# Side-chain requirements of a minibinder against a CHRD domain-containing protein

The surface covered by the binder combines strands, loops and a helical stretch of a CHRD domain-containing protein from Verrucomicrobiota. Leucine, valine, methionine and proline give it a hydrophobic character, interrupted by aromatic and charged side chains. The starting design, a minibinder of 67 residues, meets this surface with its first helix, its third helix and the loops that follow them.

The target sequence, which may represent one domain of the protein: MKFRPVRFNSYLFMLVAAMLAACETTNPGGSTKAASNVATLRIHLETHADTLGLSRQITVGREPAQTFSVTAPVLSEESLAAARIWDGNPGEFAVHLQFDREGMRALEMLSMSYRGKRLAIGGQFPDPRWIGTVRMERRIADGTLLFRPDATREETEKMVRLLNNTVAKLKKYKD

The starting binder: QKSLTAEQIKILKKQLPLIKRVSKKYSKELSEIIKSIREGKGISKKEAVKVIKKAWNDNDPFNERKK

Structure prediction before any mutation:
Amino acid sequence: MKFRPVRFNSYLFMLVAAMLAACETTNPGGSTKAASNVATLRIHLETHADTLGLSRQITVGREPAQTFSVTAPVLSEESLAAARIWDGNPGEFAVHLQFDREGMRALEMLSMSYRGKRLAIGGQFPDPRWIGTVRMERRIADGTLLFRPDATREETEKMVRLLNNTVAKLKKYKD
Amino acid sequence: QKSLTAEQIKILKKQLPLIKRVSKKYSKELSEIIKSIREGKGISKKEAVKVIKKAWNDNDPFNERKK
Repeated sequence: MKFRPVRFNSYLFMLVAAMLAACETTNPGGSTKAASNVATLRIHLETHADTLGLSRQITVGREPAQTFSVTAPVLSEESLAAARIWDGNPGEFAVHLQFDREGMRALEMLSMSYRGKRLAIGGQFPDPRWIGTVRMERRIADGTLLFRPDATREETEKMVRLLNNTVAKLKKYKD
Repeated sequence: QKSLTAEQIKILKKQLPLIKRVSKKYSKELSEIIKSIREGKGISKKEAVKVIKKAWNDNDPFNERKK
């Protein structure tokens, strides 16, 4: 399957004060307010080992729903370099995540050590949600994950925007 | 107080380094646990579980009491 990158729309955001509980009466229904302009990314590893109560069962997707147990996060937005939407055939799209050098090394080790296991992809966008899975059927050496999100196109555009805002913010600290 | 079993040690040797990469707040404590496991030192199961659960909860966006 071949996807084309979609340019991230980087100007003009809905940036509004996050006092929604206190200001609910001043915005009677028509306004959209962003609580946050950043996101987290948390990627979890499928496991059948419940050695110390560290794993927990999750469900990702709707048709079909996938239910499996996962570890604590093994990759995060701290290792993310970019996110984008890739368009395929008409009506098809996917999320492309590019990791930095440290994330690339981690993903290669995961795909070699846990071949056949799934990665569960989730985070806060800004609310917590699971957005997809990737089964690691072969070595992943290029630091990328490509998956069809459990989200609408509009929701996916928001999540990608928030992730790239987060990457930009984290680069400022590292520089 | 019980020690970690051989199977628990085998699993933690493989999983803890992965989790440590994400958990910056508890990276030092996790490093100490990993070192003790690799060196074959006895480690309190209670102490290991305490640190690992803290690291897990610190980085899990779905760690809310009620949904």

All structures and outcomes described here come from computational prediction of the interface, and none from measured affinity. Each trial introduces one mutation into the incumbent, the best design up to that point, and is judged against it.

## Trial 1: aspartate in place of Ile11

Ile11, in the binder's first helix, rests against Ala49 and Thr51 of the target. Aspartate exchanges this hydrophobic group for a short, charged one. Predicted affinity increases greatly, and the variant becomes the incumbent.

Asp11 forms a hydrogen bond to the target's Tyr114, and the binder shifts. Its Gln15 also bonds to Tyr114 and meets target Leu45, while its Lys14 reaches target Met109. In exchange, binder Leu12 leaves target Leu52, and binder Trp56 leaves target Leu54 and Ser55. The gain probably reflects both the polar pairing around the tyrosine and the altered seating of the helix.

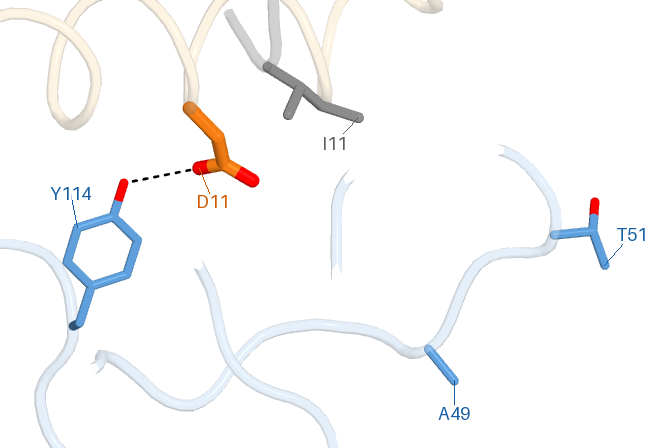
Aspartate (orange) in place of Ile11 (gray), with the target's Ala49, Thr51 and Tyr114 in blue. In every panel, a dashed line is a polar contact in that particular model; the description keeps to bonds found in a majority of the models.

## Trial 2: alanine in place of Val22

Further along the first helix, Val22 lies against the target's Pro73, Val74, Leu75 and Ser76. Trimming it to alanine is predicted to be severely damaging, and the incumbent stands.

Ala22 keeps the hydrophobic neighbors but no longer reaches Ser76. Elsewhere, binder Lys14 loses target Met109, while binder Pro61 gains target Arg42. A lone methyl group probably leaves part of this site unfilled.

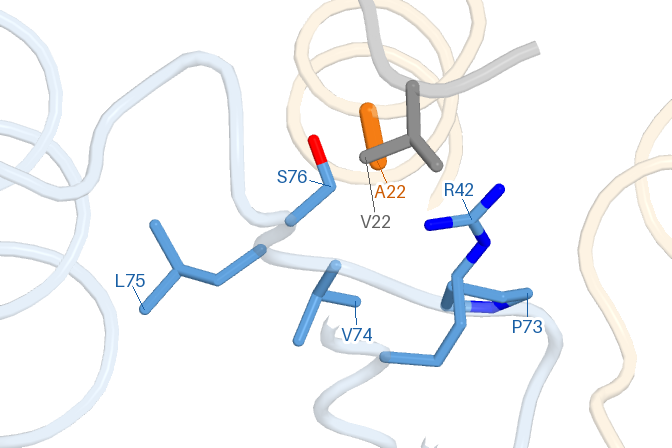
Alanine in place of Val22, beside the target's Arg42 and Pro73 to Ser76.

## Trial 3: phenylalanine in place of Glu64

Glu64 belongs to the binder's C-terminal loop and has no lasting contact with the target. Substituting phenylalanine is predicted to be harmless, but brings no benefit and is not retained.

The ring finds no steady partner either. Added hydrophobic area generally helps only when it can be buried, and this position appears to offer little opportunity for that.

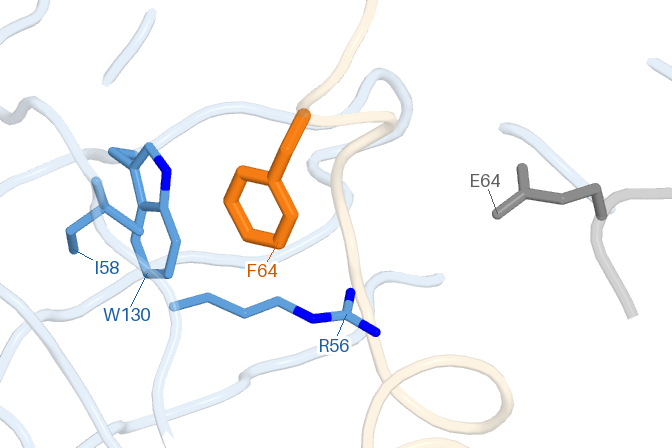
Phenylalanine in place of Glu64, with the earlier binder superposed on the new pose and the target's Arg56, Ile58 and Trp130 shown.

## Trial 4: phenylalanine in place of Val22

This mutation puts an aromatic ring where the binder's valine meets the target segment from Pro73 to Ser76. Predicted affinity decreases sharply, so valine stays.

The variant cannot be placed on the target with confidence, which leaves no new contacts to interpret. A reasonable inference is that the ring is too large for the space between helix and target.

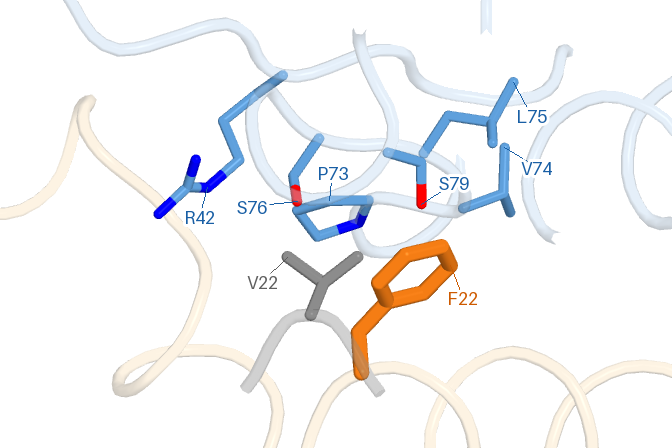
Phenylalanine in place of Val22, with the target's Arg42, Pro73 to Ser76, and Ser79.

## Trial 5: asparagine in place of Gln15

Gln15, in the first helix, contacts the target's Leu45 and Tyr114 and forms a hydrogen bond with the latter. Asparagine offers the same amide on a chain one methylene shorter. The mutation is predicted to be very harmful and is discarded.

Asn15 still bonds to Tyr114, but the packing against it and Leu45 disappears, as does the hydrogen bond from binder Asp11. The binder moves, picking up contacts with target Leu52, Leu54 and Arg42 that evidently do not compensate. Glutamine's length seems to let positions 11 and 15 engage the tyrosine together.

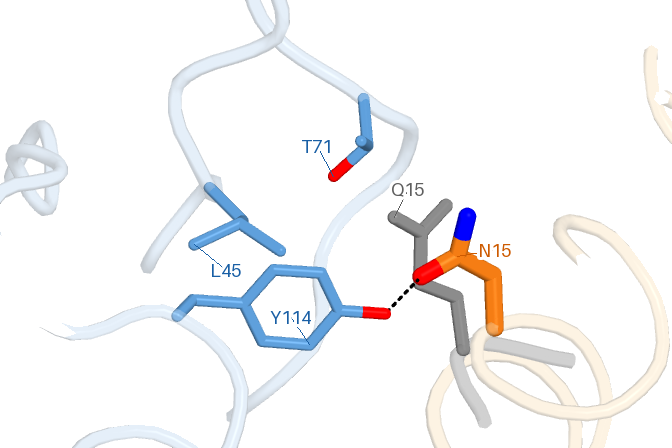
Asparagine in place of Gln15, near the target's Leu45, Thr71 and Tyr114.

## Trial 6: alanine in place of Asn59

At the end of the binder's third helix, Asn59 only grazes the target's Arg42. Replacing it with alanine is predicted to be advantageous, and this design, which also carries Asp11, becomes the incumbent.

Ala59 sits against target Pro73, and its backbone forms a hydrogen bond with Arg42. As the pose adjusts, the binder's Val22 and Pro61 also meet Arg42, and its Trp56 regains target Ser55. A small nonpolar side chain may allow a closer approach, and alanine's preference for helices may contribute.

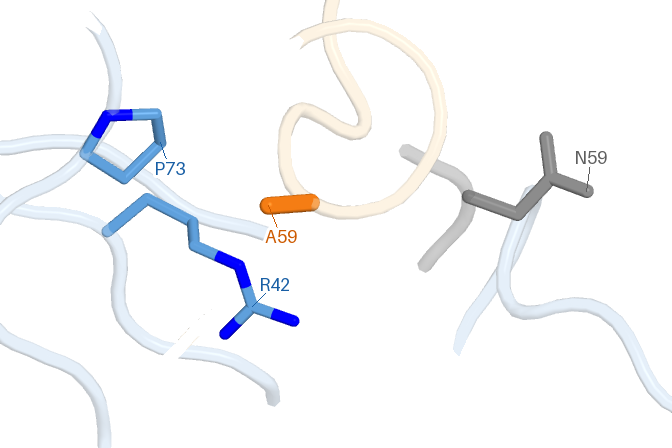
Alanine in place of Asn59, with the earlier binder superposed on the new pose beside the target's Arg42 and Pro73.

## Trial 7: glutamine in place of Lys67

Lys67, the binder's last residue, has no stable partner on the target. Removing its side-chain charge with glutamine leaves predicted affinity essentially unchanged, and the incumbent is kept.

Gln67 is equally unengaged, suggesting that this charge matters little to the interface. Binder Pro61 loses contact with target Pro128 at no apparent cost.

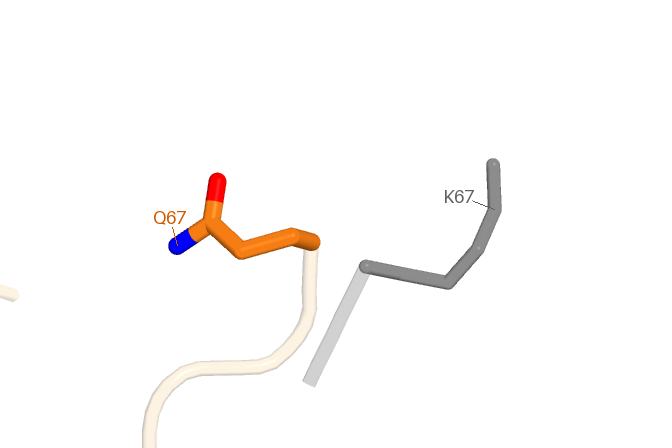
Glutamine in place of Lys67, with no target residue near enough to be shown.

## Trial 8: glycine in place of Asn63

Asn63 lies in the binder's C-terminal loop, without a persistent target contact. Glycine, which removes the side chain and frees the backbone, is predicted to be tolerated, though it does not displace the incumbent.

Gly63 merely brushes the target's Arg56. The asparagine apparently supplies little that the interface depends on.

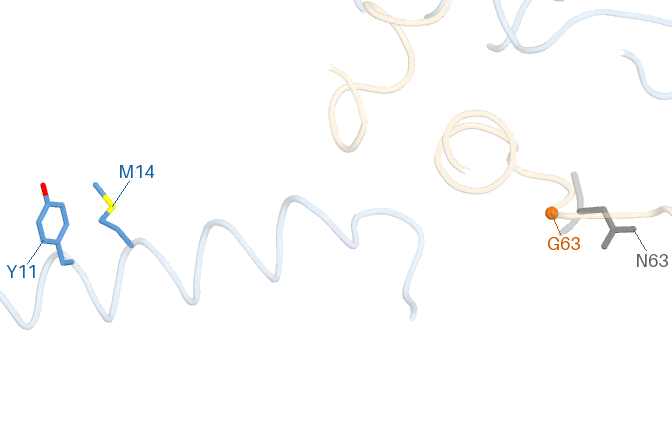
Glycine in place of Asn63, shown with the target's Tyr11 and Met14.

## Trial 9: valine in place of Leu18

Leu18 projects from the first helix into a hydrophobic patch formed by the target's Val74, Ala106, Met109 and Leu110. Valine is also nonpolar, but shorter and branched closer to the backbone. A large decrease in predicted affinity follows, and leucine is retained.

In a shifted pose, Val18 touches target Pro73, Val74 and Leu75 and gives up the helical side of the patch. Binder Gln15 loses target Leu45 and its hydrogen bond to Tyr114, while binder Lys14 leaves target Ser113. New contacts with target Leu52 and Thr71 do not offset this. Leucine's reach probably holds the helix in the position its polar neighbors need.

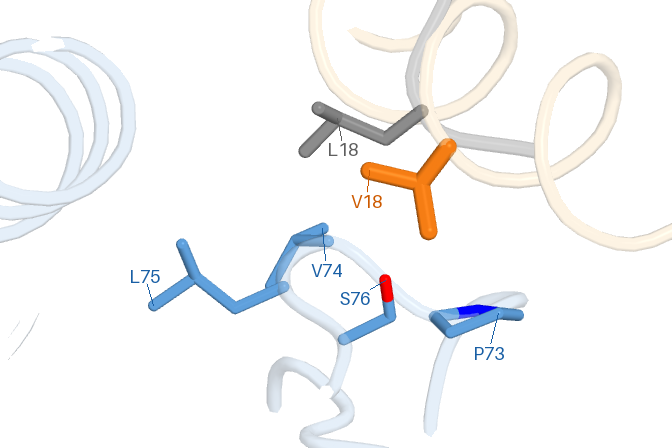
Valine in place of Leu18, with the earlier binder superposed on the new pose next to the target's Pro73 to Ser76.

## Trial 10: leucine in place of Val22

In the present incumbent, Val22 touches the target's Arg42 as well as Pro73 to Ser76. Leucine adds one carbon and moves the branch outward. This mutation is predicted to be strongly damaging and is not adopted.

Leu22 keeps Pro73 to Ser76 but loses Arg42. The binder's Trp56 and Pro61 part from target Val70 and Pro128, respectively, although its Lys14 gains a hydrogen bond to target Ser113. Taken with alanine and phenylalanine, the result suggests a site closely matched to valine's size and shape.

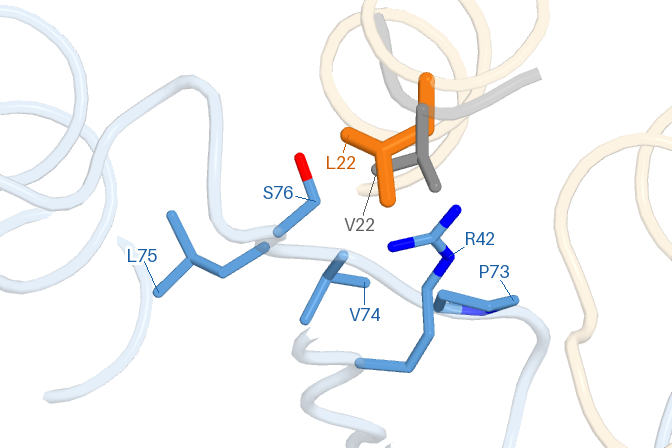
Leucine in place of Val22, alongside the target's Arg42 and Pro73 to Ser76.

## Trial 11: glycine in place of Asn57

Asn57, in the third helix, forms a hydrogen bond with the target's Arg56. With glycine at this position, predicted affinity decreases, and the incumbent remains.

Gly57 holds no steady contact, and the binder's nearby Lys53 and Trp56 lose target Gly53 and Ser55, respectively. Both the missing hydrogen bond and glycine's tendency to loosen helices could be responsible, and the trial does not separate them.

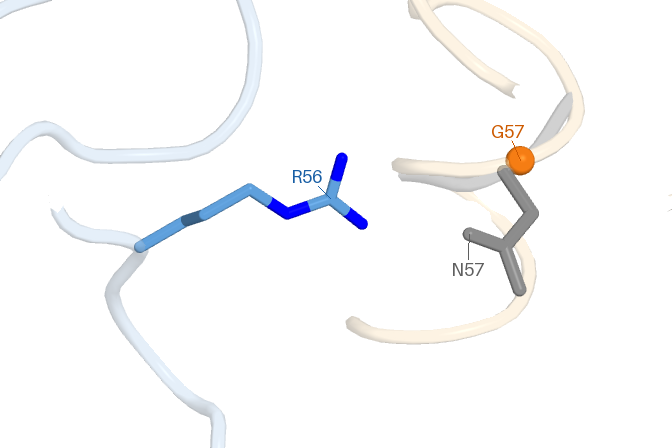
Glycine in place of Asn57, with the target's Arg56.

## Trial 12: glutamate in place of Asp11

The binder's Asp11 is hydrogen-bonded to target Tyr114. Glutamate preserves the charge and extends the side chain by one methylene. The mutation is predicted to be harmful, so aspartate is carried forward.

Glu11 keeps the hydrogen bond and also lies against the tyrosine. Binder Leu4 gains target Leu52, while binder Trp56 loses target Val70. These contacts do not clearly explain the decline, although the more flexible side chain may be costlier to hold in position.

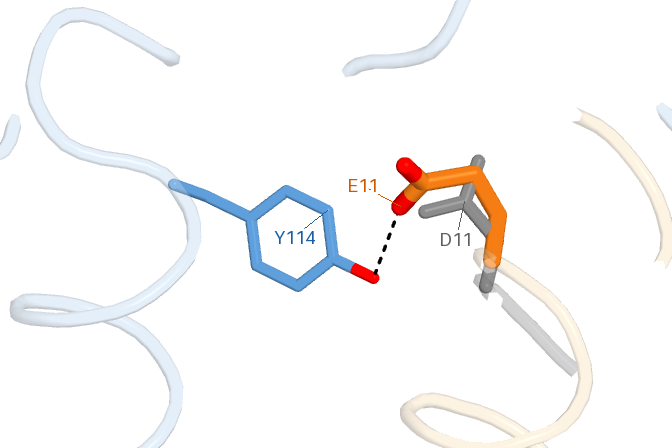
Glutamate in place of Asp11, beside the target's Tyr114.

## Trial 13: glycine in place of Phe62

Phe62, in the C-terminal loop, lies across the target's Pro128, Arg129 and Trp130. Glycine removes the entire side chain. Predicted affinity holds about level, and the incumbent is unchanged.

Gly62 makes only glancing contact with target Gln124 and Pro128, and binder Pro61 loses target Arg42, Gly123 and Gln124. Binder Asp60, however, gains a hydrogen bond to target His44 and a contact with Pro73. Either this rearrangement compensates, or the ring contributes less than its packing suggests.

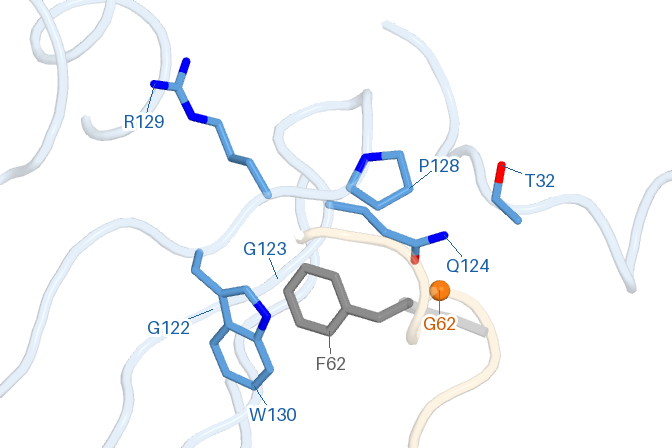
Glycine in place of Phe62, with target residues including Gly123, Gln124, Pro128, Arg129 and Trp130.

## Trial 14: glutamine in place of Arg65

Arg65, in the same binder loop, does not consistently touch the target. Neutral glutamine is predicted to be harmless here, but offers no advantage and is set aside.

Gln65 comes to rest against target Pro128. A peripheral contact from a presumably mobile loop may be too weak to matter.

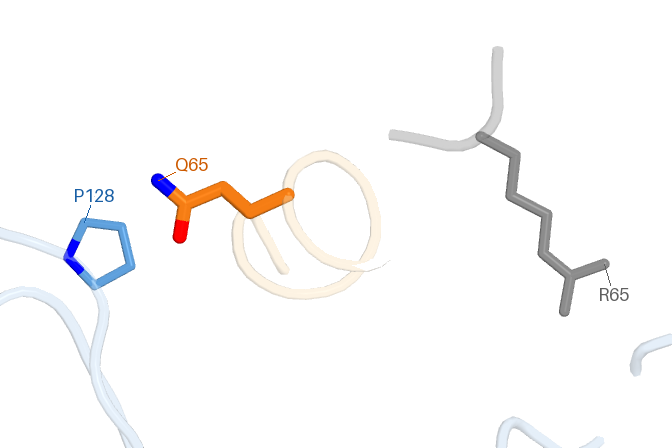
Glutamine in place of Arg65, with the earlier binder superposed on the new pose near the target's Pro128.

## Trial 15: glutamine in place of Arg21

Arg21, in the first helix, forms a salt bridge with the target's Glu102. Glutamine is polar but uncharged. The mutation is predicted to be tolerated, without improving on the incumbent.

Gln21 only skims target Glu78 and Glu102. The salt bridge thus seems to add little net stability, as is common for ion pairs that compete with water.

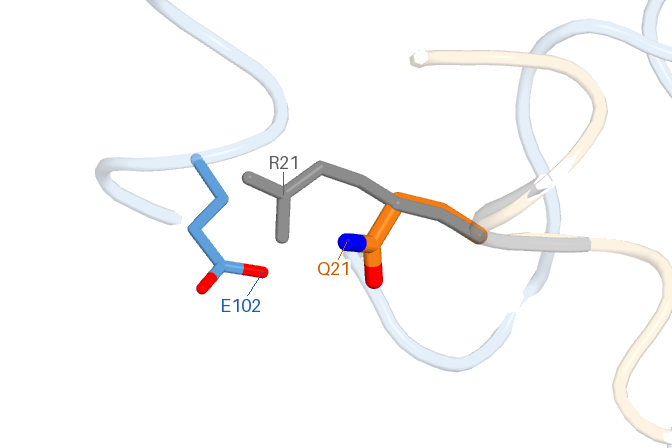
Glutamine in place of Arg21, with the target's Glu102.

## Trial 16: glutamate in place of Arg21

Here the binder arginine that pairs with target Glu102 gives way to a residue of opposite charge. Predicted affinity decreases steeply, and arginine stays.

Glu21 has no lasting target contact, and binder Pro61 loses target Pro128. Since glutamine also gives up the salt bridge without penalty, the likelier cause is repulsion from the target's Glu102 and perhaps Glu78.

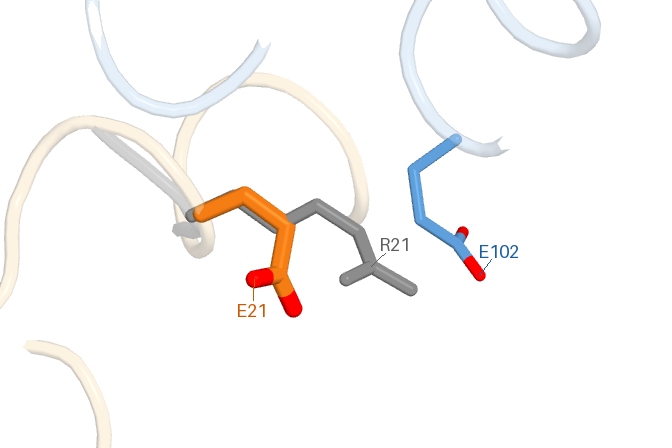
Glutamate in place of Arg21, with the target's Glu102.

## The final design and what the target favors

The best design is that of trial 6, with aspartate in place of Ile11 and alanine in place of Asn59. Its interface is modelled with confidence, and its predicted affinity is far above that of the starting binder.

The final binder: QKSLTAEQIKDLKKQLPLIKRVSKKYSKELSEIIKSIREGKGISKKEAVKVIKKAWNDADPFNERKK

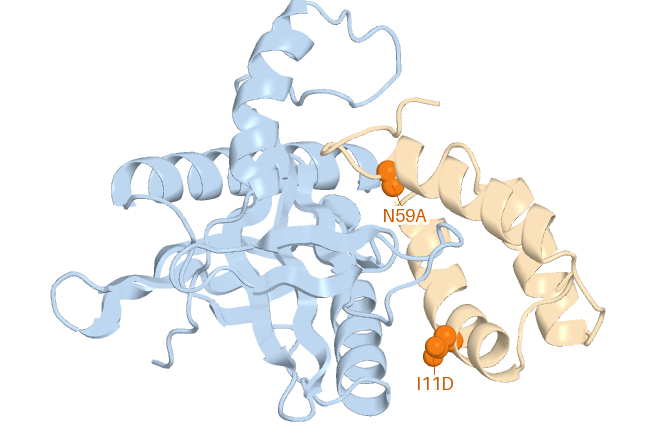
The whole final complex, with the target in pale blue, the binder in pale orange and the altered side chains, Asp11 and Ala59, as orange spheres.

The predictions favor a precisely fitted first helix. It needs leucine's reach at position 18, spanning the target's Val74, Ala106, Met109 and Leu110, and a compact valine at position 22, against target Pro73 to Ser76. The target's Tyr114 is best served by a short aspartate at binder position 11 together with the longer amide of glutamine at position 15. Position 21 faces acidic residues and accepts either arginine or neutral glutamine.

In the third helix, the predictions favor a small alanine at position 59, beside target Arg42 and Pro73, and a hydrogen-bonding asparagine at position 57, opposite target Arg56. Binder Trp56 is extensively engaged in the model, although no trial tests it. The C-terminal loop is permissive: the mutations tried at positions 62 to 65 and 67 make little predicted difference.

The changes to avoid are shortening the side chain at position 15 or 18, shrinking or enlarging it at 22, lengthening the acid at 11, and placing glycine at 57 or a negative charge at 21. At the closely fitted positions, preserving a residue's chemical class is not enough, since a difference of one carbon can sharply reduce predicted affinity.